Side-chain requirements for a nanobody against a DUF1499 domain

A protein surface that mixes exposed backbone with nonpolar side chains poses two chemical problems. Peptide groups that give up water need new hydrogen-bond partners, while the neighbouring nonpolar groups need a complementary shape. The site considered here, on a DUF1499 domain-containing protein from a Gemmatimonadota bacterium, is such a surface, formed by a helix, a glycine-rich loop and adjoining strands. The binder is a 113-residue nanobody. None of these designs has been made or assayed, and all structures and binding effects are predictions.

Target sequence: MTLWSALTKGAVTTAPSSDDPDLCGRTYTIPFGDVWDAVVRLTAGGLRGWKMIRWDDDTGLVEAEVHGRMLNLTSDISVSVTLDVNAQTRVDLAARKRGRWGDLGANRRRVRRFVRELDRQLNASEDQILRTGRMGSAA

Starting nanobody: EVQLVESGGGVVQPGGSLRLSCVASRITVSDEQMAWYRQTPGNQRDWLATILPSGGTLYADSVKGRFTVSRDNAKNTVYLQMNSLRPEDTALYYCRDTVYDYWGQGTLVTVSS

Structure prediction before any mutation:
Amino acid sequence: MTLWSALTKGAVTTAPSSDDPDLCGRTYTIPFGDVWDAVVRLTAGGLRGWKMIRWDDDTGLVEAEVHGRMLNLTSDISVSVTLDVNAQTRVDLAARKRGRWGDLGANRRRVRRFVRELDRQLNASEDQILRTGRMGSAA
Amino acid sequence: EVQLVESGGGVVQPGGSLRLSCVASRITVSDEQMAWYRQTPGNQRDWLATILPSGGTLYADSVKGRFTVSRDNAKNTVYLQMNSLRPEDTALYYCRDTVYDYWGQGTLVTVSS
């Protein structure tokens, strides 16, 4: 990978298996409906810069444009809320910057902020947030 | 400078109706994600309704079926039609552009006998 490729990369995704703690998404013991309502409130106005394009209550999906304050750092971000095999509520994000230039880490910061604000809005305690990935396996 | 100016607040009896207006300058409301919030003293602002550029609308459960958000693009104005008003709807009501975080000054609605 060239330095140019590193500077032009503008996509991030979360997964429970991620080695990066900011990109693990969330697994909550909180009911789907409560988590989904919080996601909708965040994307409909709770987070600055988010503009909802589509949402689907049945599938737990939001598709949004997210706008930066400067430098026209606009990304397409999807938020998925699902039930896992243990009936726990899973939240994942995928973000991709529009245009040819990298996002200067903006999408990673947006994912981290989203998750932090989601935890806050749900008033989630440490025991309501299940650890996943390598960190969760080592418990 | 972007300005959002709310109007239409007032005193109304329970069960009554009011229509709030939010007139925007220096932005085009049909291009924006516009929302209504309300606030009582000592509390955080509560989200009520959002209108999307597409015309799609979203509502908080507490107001669904009673409140309607709409807009008139020719007047660059967003509306909140409030029906079946209750005393707990008494609050300062704000219009907001949620993307760029512009807020109006608020308009007071009092629901009282």
């Amino acid at each position: 990978m060239t330095l140019w490729s590193a500077l032009t990369k503008g996509a991030v995704t979360t997964a429970p298996s991620s080695d990066d703690p900011d990109l693990c998404g969330r697994t909550y013991t909180i009911p789907f409906g409560d988590v989904w309502d919080a996601v909708v409130r965040l994307t409909a106005g709770g987070l600055r810069g988010w503009k909802m394009i589509r949402w689907d209550d049945d599938t737990g999906l939001v598709e949004a444009e997210v706008h930066g304050r400067m430098l026209n750092l606009t990304s397409d971000i999807s938020v998925s809320v699902t039930l896992d095999v243990n009936a726990q509520t899973r939240v994942d994000l995928a973000a991709r910057k529009r245009g040819r230039w990298g996002d200067l880490g903006a999408n990673r910061r947006r994912v981290r902020r989203f998750v932090r604000e989601l935890d806050r809005q749900l008033n989630a305690s440490e025991d309501q947030i299940l650890r996943t990935g390598r960190m969760g396996s080592a418990a | 400078e972007v300005q959002l100016v709310e109007s239409g607040g007032g005193v109304v009896q329970p069960g009554g109706s009011l229509r709030l207006s939010c007139v925007a300058s220096r932005i085009t409301v049909s291009d924006e994600q516009m929302a209504w919030y309300r606030q009582t003293p000592g509390n955080q602002r509560d989200w009520l309704a959002t209108i999307l550029p597409s015309g799609g609308t979203l509502y908080a459960d507490s107001v669904k079926g009673r409140f309607t958000v709409s807009r008139d693009n020719a007047k660059n104005t967003v509306y909140l039609q409030m029906n079946s008003l209750r005393p707990e709807d008494t609050a300062l009501y704000y219009c907001r552009d949620t993307v760029y975080d512009y807020w109006g000054q608020g308009t007071l609605v009092t629901v009282s006998s």

Residues are numbered sequentially along each chain, not by an antibody scheme. Initially, the binder's CDR1 meets the target's helix end and adjacent strand, CDR2 lies against target K51, M52 and W55, and CDR3 follows the glycine-rich loop. Each round mutates the parent, meaning the best design so far.

Round 1. In the T50I variant, the predicted interaction with the target is greatly weakened. This CDR2 threonine rests against target A44 and hydrogen-bonds to its backbone, whereas the variant has no reliable binding pose. Isoleucine is larger and lacks the hydroxyl, and either difference could be responsible. T50 stays.

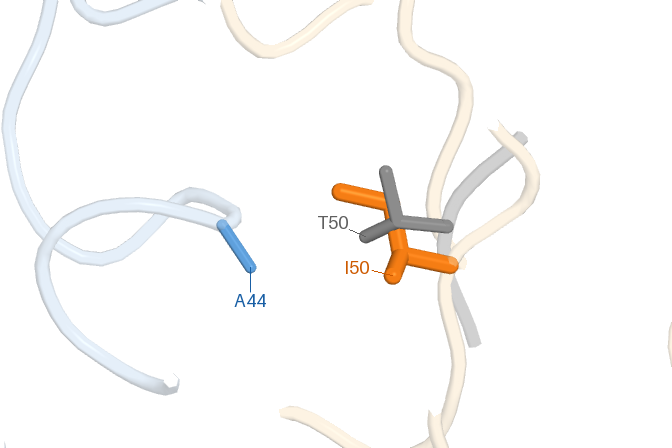
T50I beside target A44, with the old side chain in gray, the new one in orange and target residues in blue. These views use one predicted model apiece and draw its polar contacts as dashes; the description keeps to bonds found in a majority of the models.

Round 2. G55D appears to improve predicted binding greatly, and the variant becomes the parent. Neither residue at this CDR2 position touches the target consistently, so contacts do not explain the gain. Aspartate might restrict the loop's flexibility or act through longer-range electrostatics.

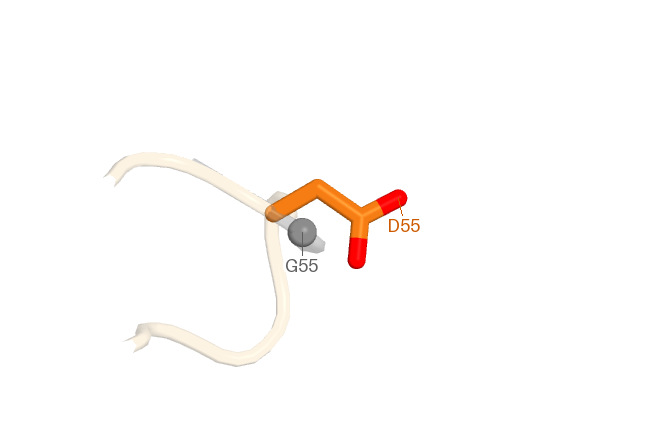
G55D, with no target residue near enough to be drawn.

Round 3. L58F likely makes the nanobody a tighter binder in the model and is carried forward. In CDR2, leucine lies against target V40, M52 and W55. Phenylalanine keeps all three and also reaches A44, plausibly covering more of this nonpolar patch.

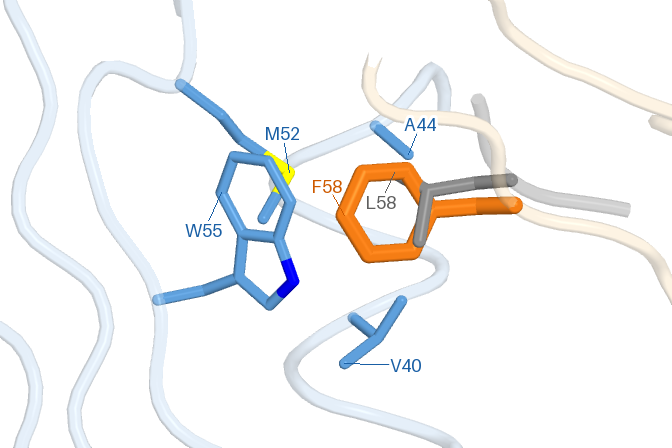
L58F among target V40, A44, M52 and W55.

Round 4. In the L52V/F58V variant, the computed interaction is strengthened, giving a new parent. Both CDR2 side chains shrink: position 52 gives up target M52 but keeps W55, and position 58 gives up A44 but keeps V40, M52 and W55. A gain despite lost contacts suggests a less crowded fit, although this round alone cannot divide the credit.

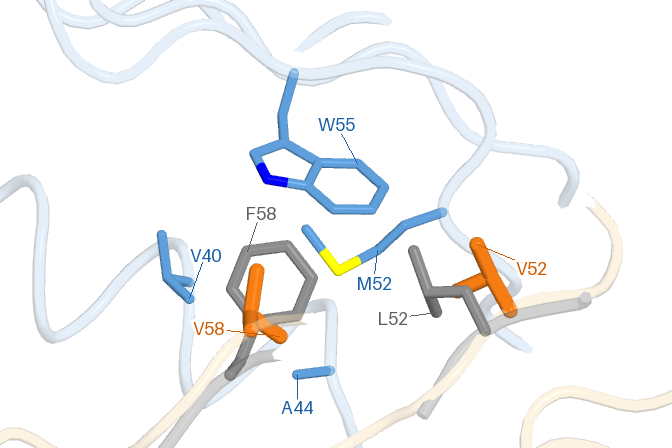
L52V/F58V with target V40, A44, M52 and W55.

Round 5. G56P/V58F appears to impair predicted binding, and the parent is retained. In CDR2, proline presses on target W55, which glycine only grazes, while phenylalanine meets the same three residues as valine. Proline may constrain the loop unfavorably, or the ring may fit this parent poorly; the effects cannot be separated.

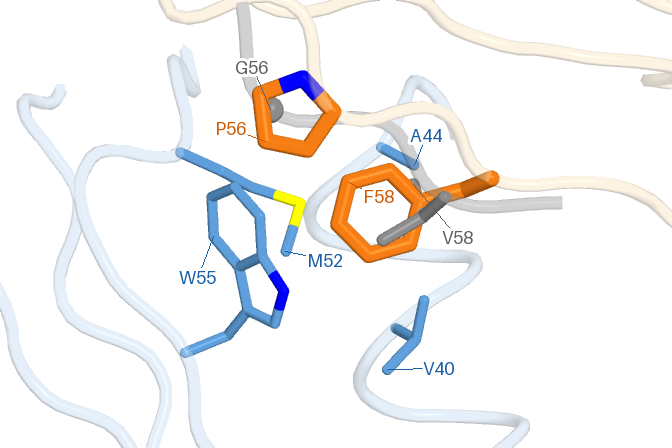
G56P/V58F near target V40, A44, M52 and W55.

Round 6. V52Y/G56F is expected to make the nanobody a much looser binder and is discarded. The parent presents only a valine and a glycine to target W55 at these positions. With two aromatic rings in their place, no convincing pose emerges, possibly because one or both find no room.

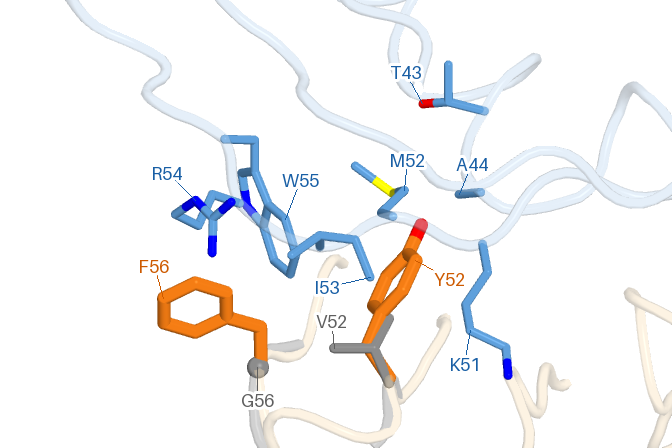
V52Y/G56F superposed on the parent's pose, near target K51, M52, I53, R54 and W55.

Round 7. In the D31E variant, the modelled interaction is essentially preserved, and the parent stands. This CDR1 residue hydrogen-bonds to target K51 through its own backbone, and lengthening the acidic side chain leaves that bond intact.

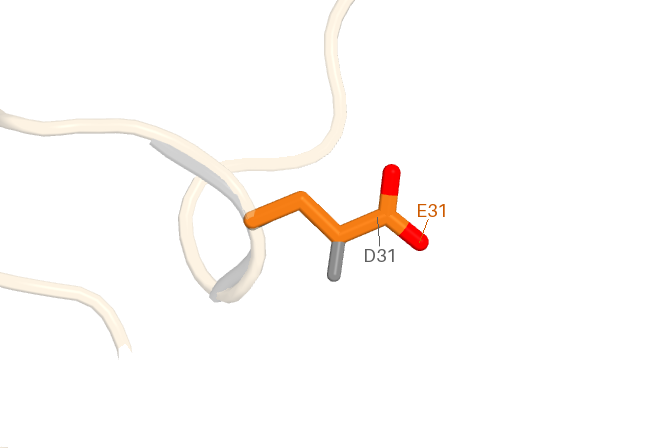
D31E, with no target residue close enough to appear.

Round 8. Q33W/A35F appears to impair predicted binding severely and is rejected. In CDR1, Q33 hydrogen-bonds to the backbone of target T43, A44, W50 and M52, while A35 just brushes A44. The variant docks differently, with tryptophan against target T13, S78, S80 and D92 to A94, and phenylalanine against the target's R96. Lost hydrogen bonds, added bulk or both may displace it.

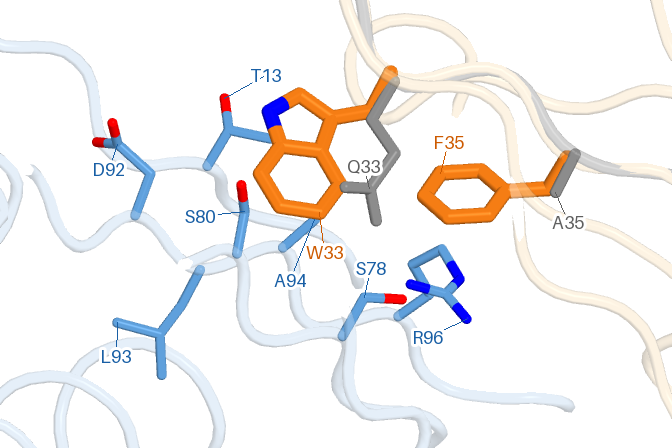
Q33W/A35F with the parent superposed on the variant's pose, beside target T13, S78, S80, D92, L93, A94 and R96.

Round 9. D31V likely leaves the nanobody neither tighter nor looser in the model, so D31 remains. The backbone bond to target K51 survives removal of the charge. Together with round 7, this suggests that the side chain contributes little.

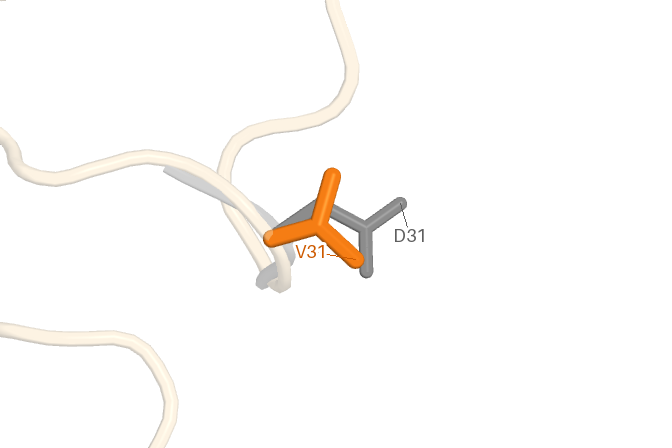
D31V, with no target residue within drawing range.

Round 10. In the V52L variant, the predicted interaction is greatly weakened, and valine is kept. Leucine touches target W55 and regains M52, so the additional contact does not help. This reversion isolates position 52 and supports a role for valine in the gain of round 4. Its shorter, β-branched side chain perhaps lets CDR2 settle better against the target.

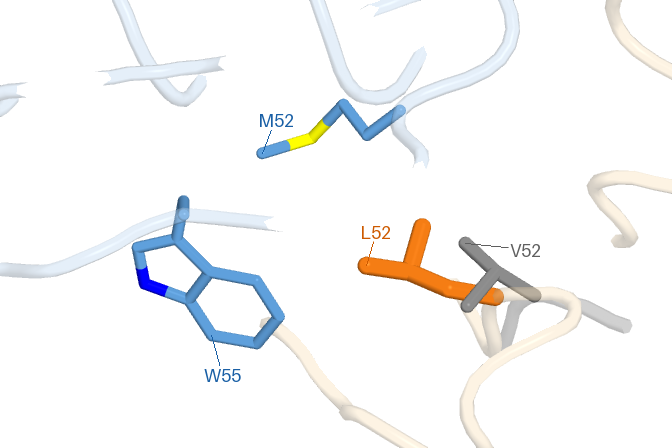
V52L against target M52 and W55.

Round 11. R96L appears to have no appreciable effect on computed binding and is not adopted. The CDR3 arginine hydrogen-bonds to the backbone of target G45, a residue that leucine scarcely reaches. Binder V99 also loses its backbone bond to target R48, while binder T98 gains a bond to the backbone of target W50, which may partly compensate.

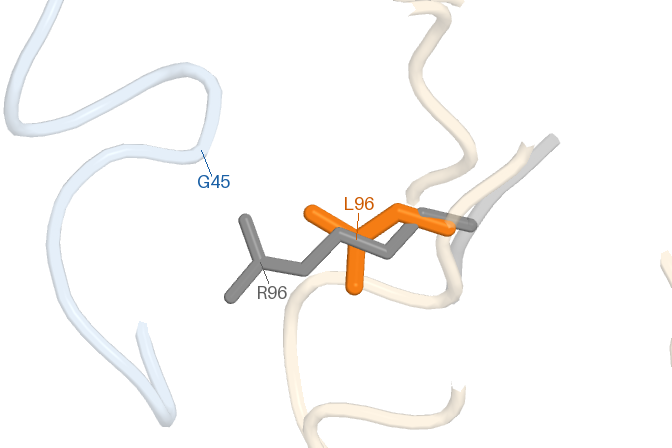
R96L beside target G45.

Round 12. T98D is expected to make the nanobody a looser binder, so threonine stays. The backbone pairing of this CDR3 position with target G49 persists, but its packing against G45 disappears, and a new contact between binder V58 and target A44 does not offset the change. A carboxylate probably suits this loop poorly because it is costly to desolvate and is repelled by backbone carbonyls.

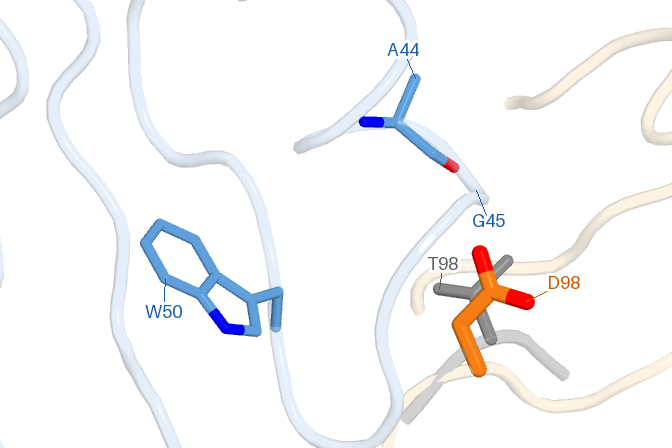
T98D near target A44, G45 and W50.

Round 13. In the T57I variant, the predicted interaction is preserved, and the parent is unchanged. Both side chains only skim target W55, so added hydrophobicity at this CDR2 position apparently finds little to bury.

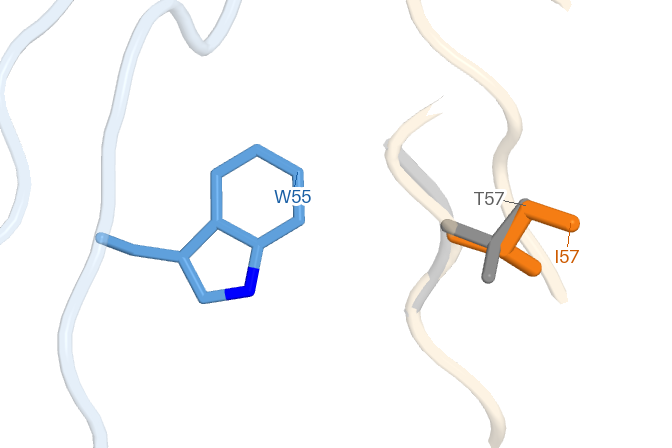
T57I alongside target W55.

Round 14. R96H appears to leave modelled binding about the same and is not carried forward. As with leucine, the bond to target G45 is lost, along with that between binder V99 and target R48. No replacement bond forms this time, suggesting that both are dispensable.

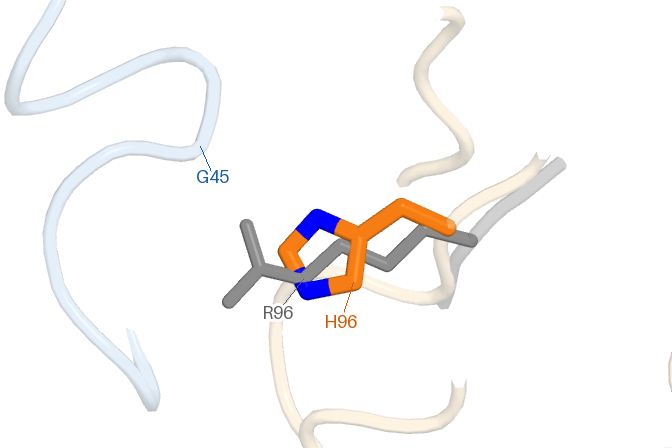
R96H next to target G45.

Round 15. Q33M is predicted to make the nanobody a far looser binder and is rejected. Methionine, similar in size to glutamine, still lies against target A44 and K51 and packs against M52, but makes none of the amide's hydrogen bonds. Other contacts also lapse: binder T50 with target A44, binder V58 with target V40, and the backbone pairing of binder T98 with target G49. The amide thus seems to hold the wider interface in register.

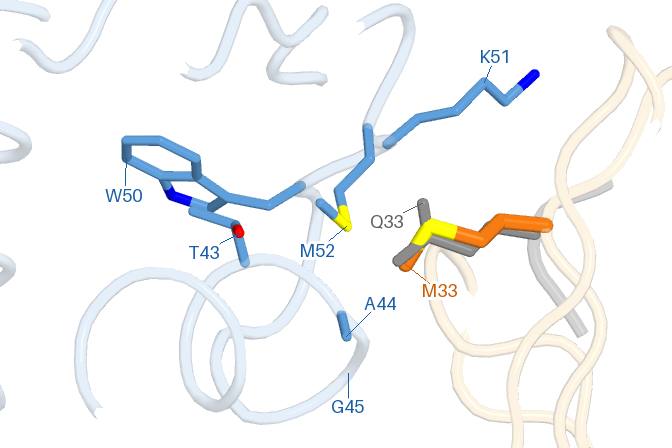
Q33M among target T43, A44, G45, W50, K51 and M52.

Round 16. In the V58A variant, the computed interaction is broadly preserved, and the parent remains. Alanine loses target V40 and M52, keeping only W55. Since phenylalanine outperforms leucine in round 3, when L52 is present, the preference here may depend on neighbouring residues rather than on size alone.

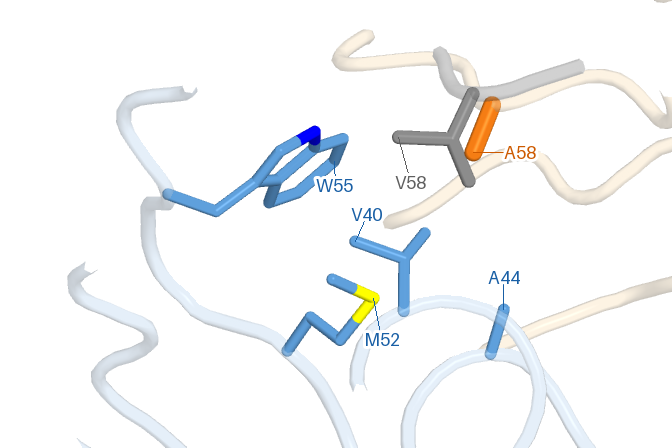
V58A facing target V40, A44, M52 and W55.

Round 17. Q33F appears to impair predicted binding severely, and glutamine is retained. No dependable pose is found. A phenyl ring cannot replace the amide's bonds to the target backbone, a deficit it shares with methionine, and its bulk may add to the penalty.

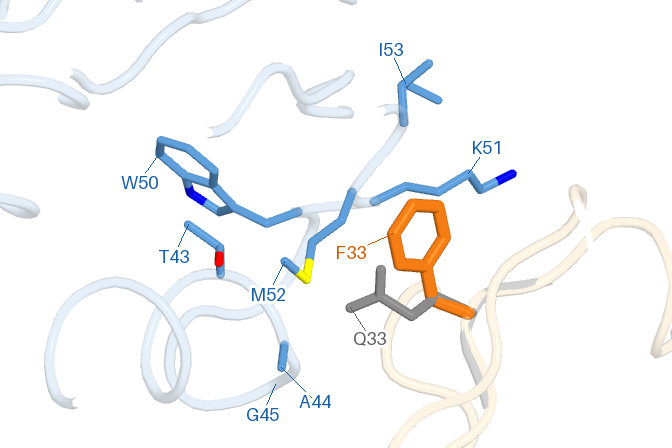
Q33F superposed on the parent's pose, near target T43, A44, G45, W50, K51, M52 and I53.

The best design overall is the round 4 variant, L52V/G55D/L58V relative to the start. Its interface is modelled with confidence, and it is predicted to bind far better than the starting nanobody.

Final nanobody: EVQLVESGGGVVQPGGSLRLSCVASRITVSDEQMAWYRQTPGNQRDWLATIVPSDGTVYADSVKGRFTVSRDNAKNTVYLQMNSLRPEDTALYYCRDTVYDYWGQGTLVTVSS

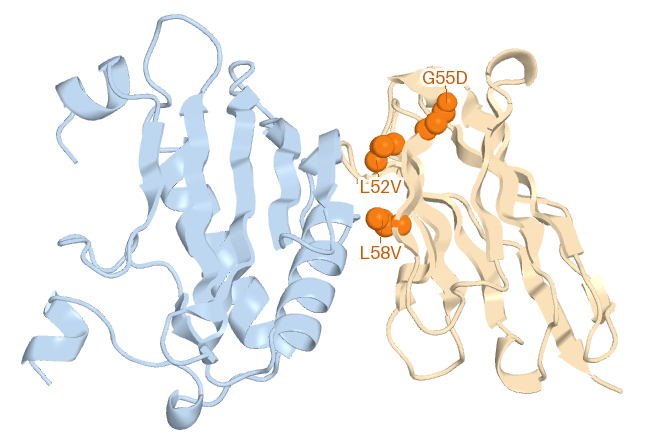
The final complex, with the target in pale blue, the binder in pale orange and the side chains that differ from the start as orange spheres.

For this target, the predictions favor a binder that satisfies the exposed backbone from T43 to M52 with precisely placed polar groups. Binder Q33 supplies the central amide, T50 a small hydroxyl-bearing side chain at target A44, and T98 a neutral one against target G45. Binder Y37, W47, P53, V99 and D101 also contact the target, but their requirements are untested.

Near target W55, the predictions favor compact valine at binder position 52, with valine or alanine beside it at 58. Aspartate is preferred to glycine at binder position 55 despite making no steady contact, while positions 31, 57 and 96 tolerate the substitutions tried. The changes to avoid are nonpolar replacements for Q33 or T50, aspartate at 98, leucine at 52 alongside V58, and the pairs G56P/V58F and V52Y/G56F.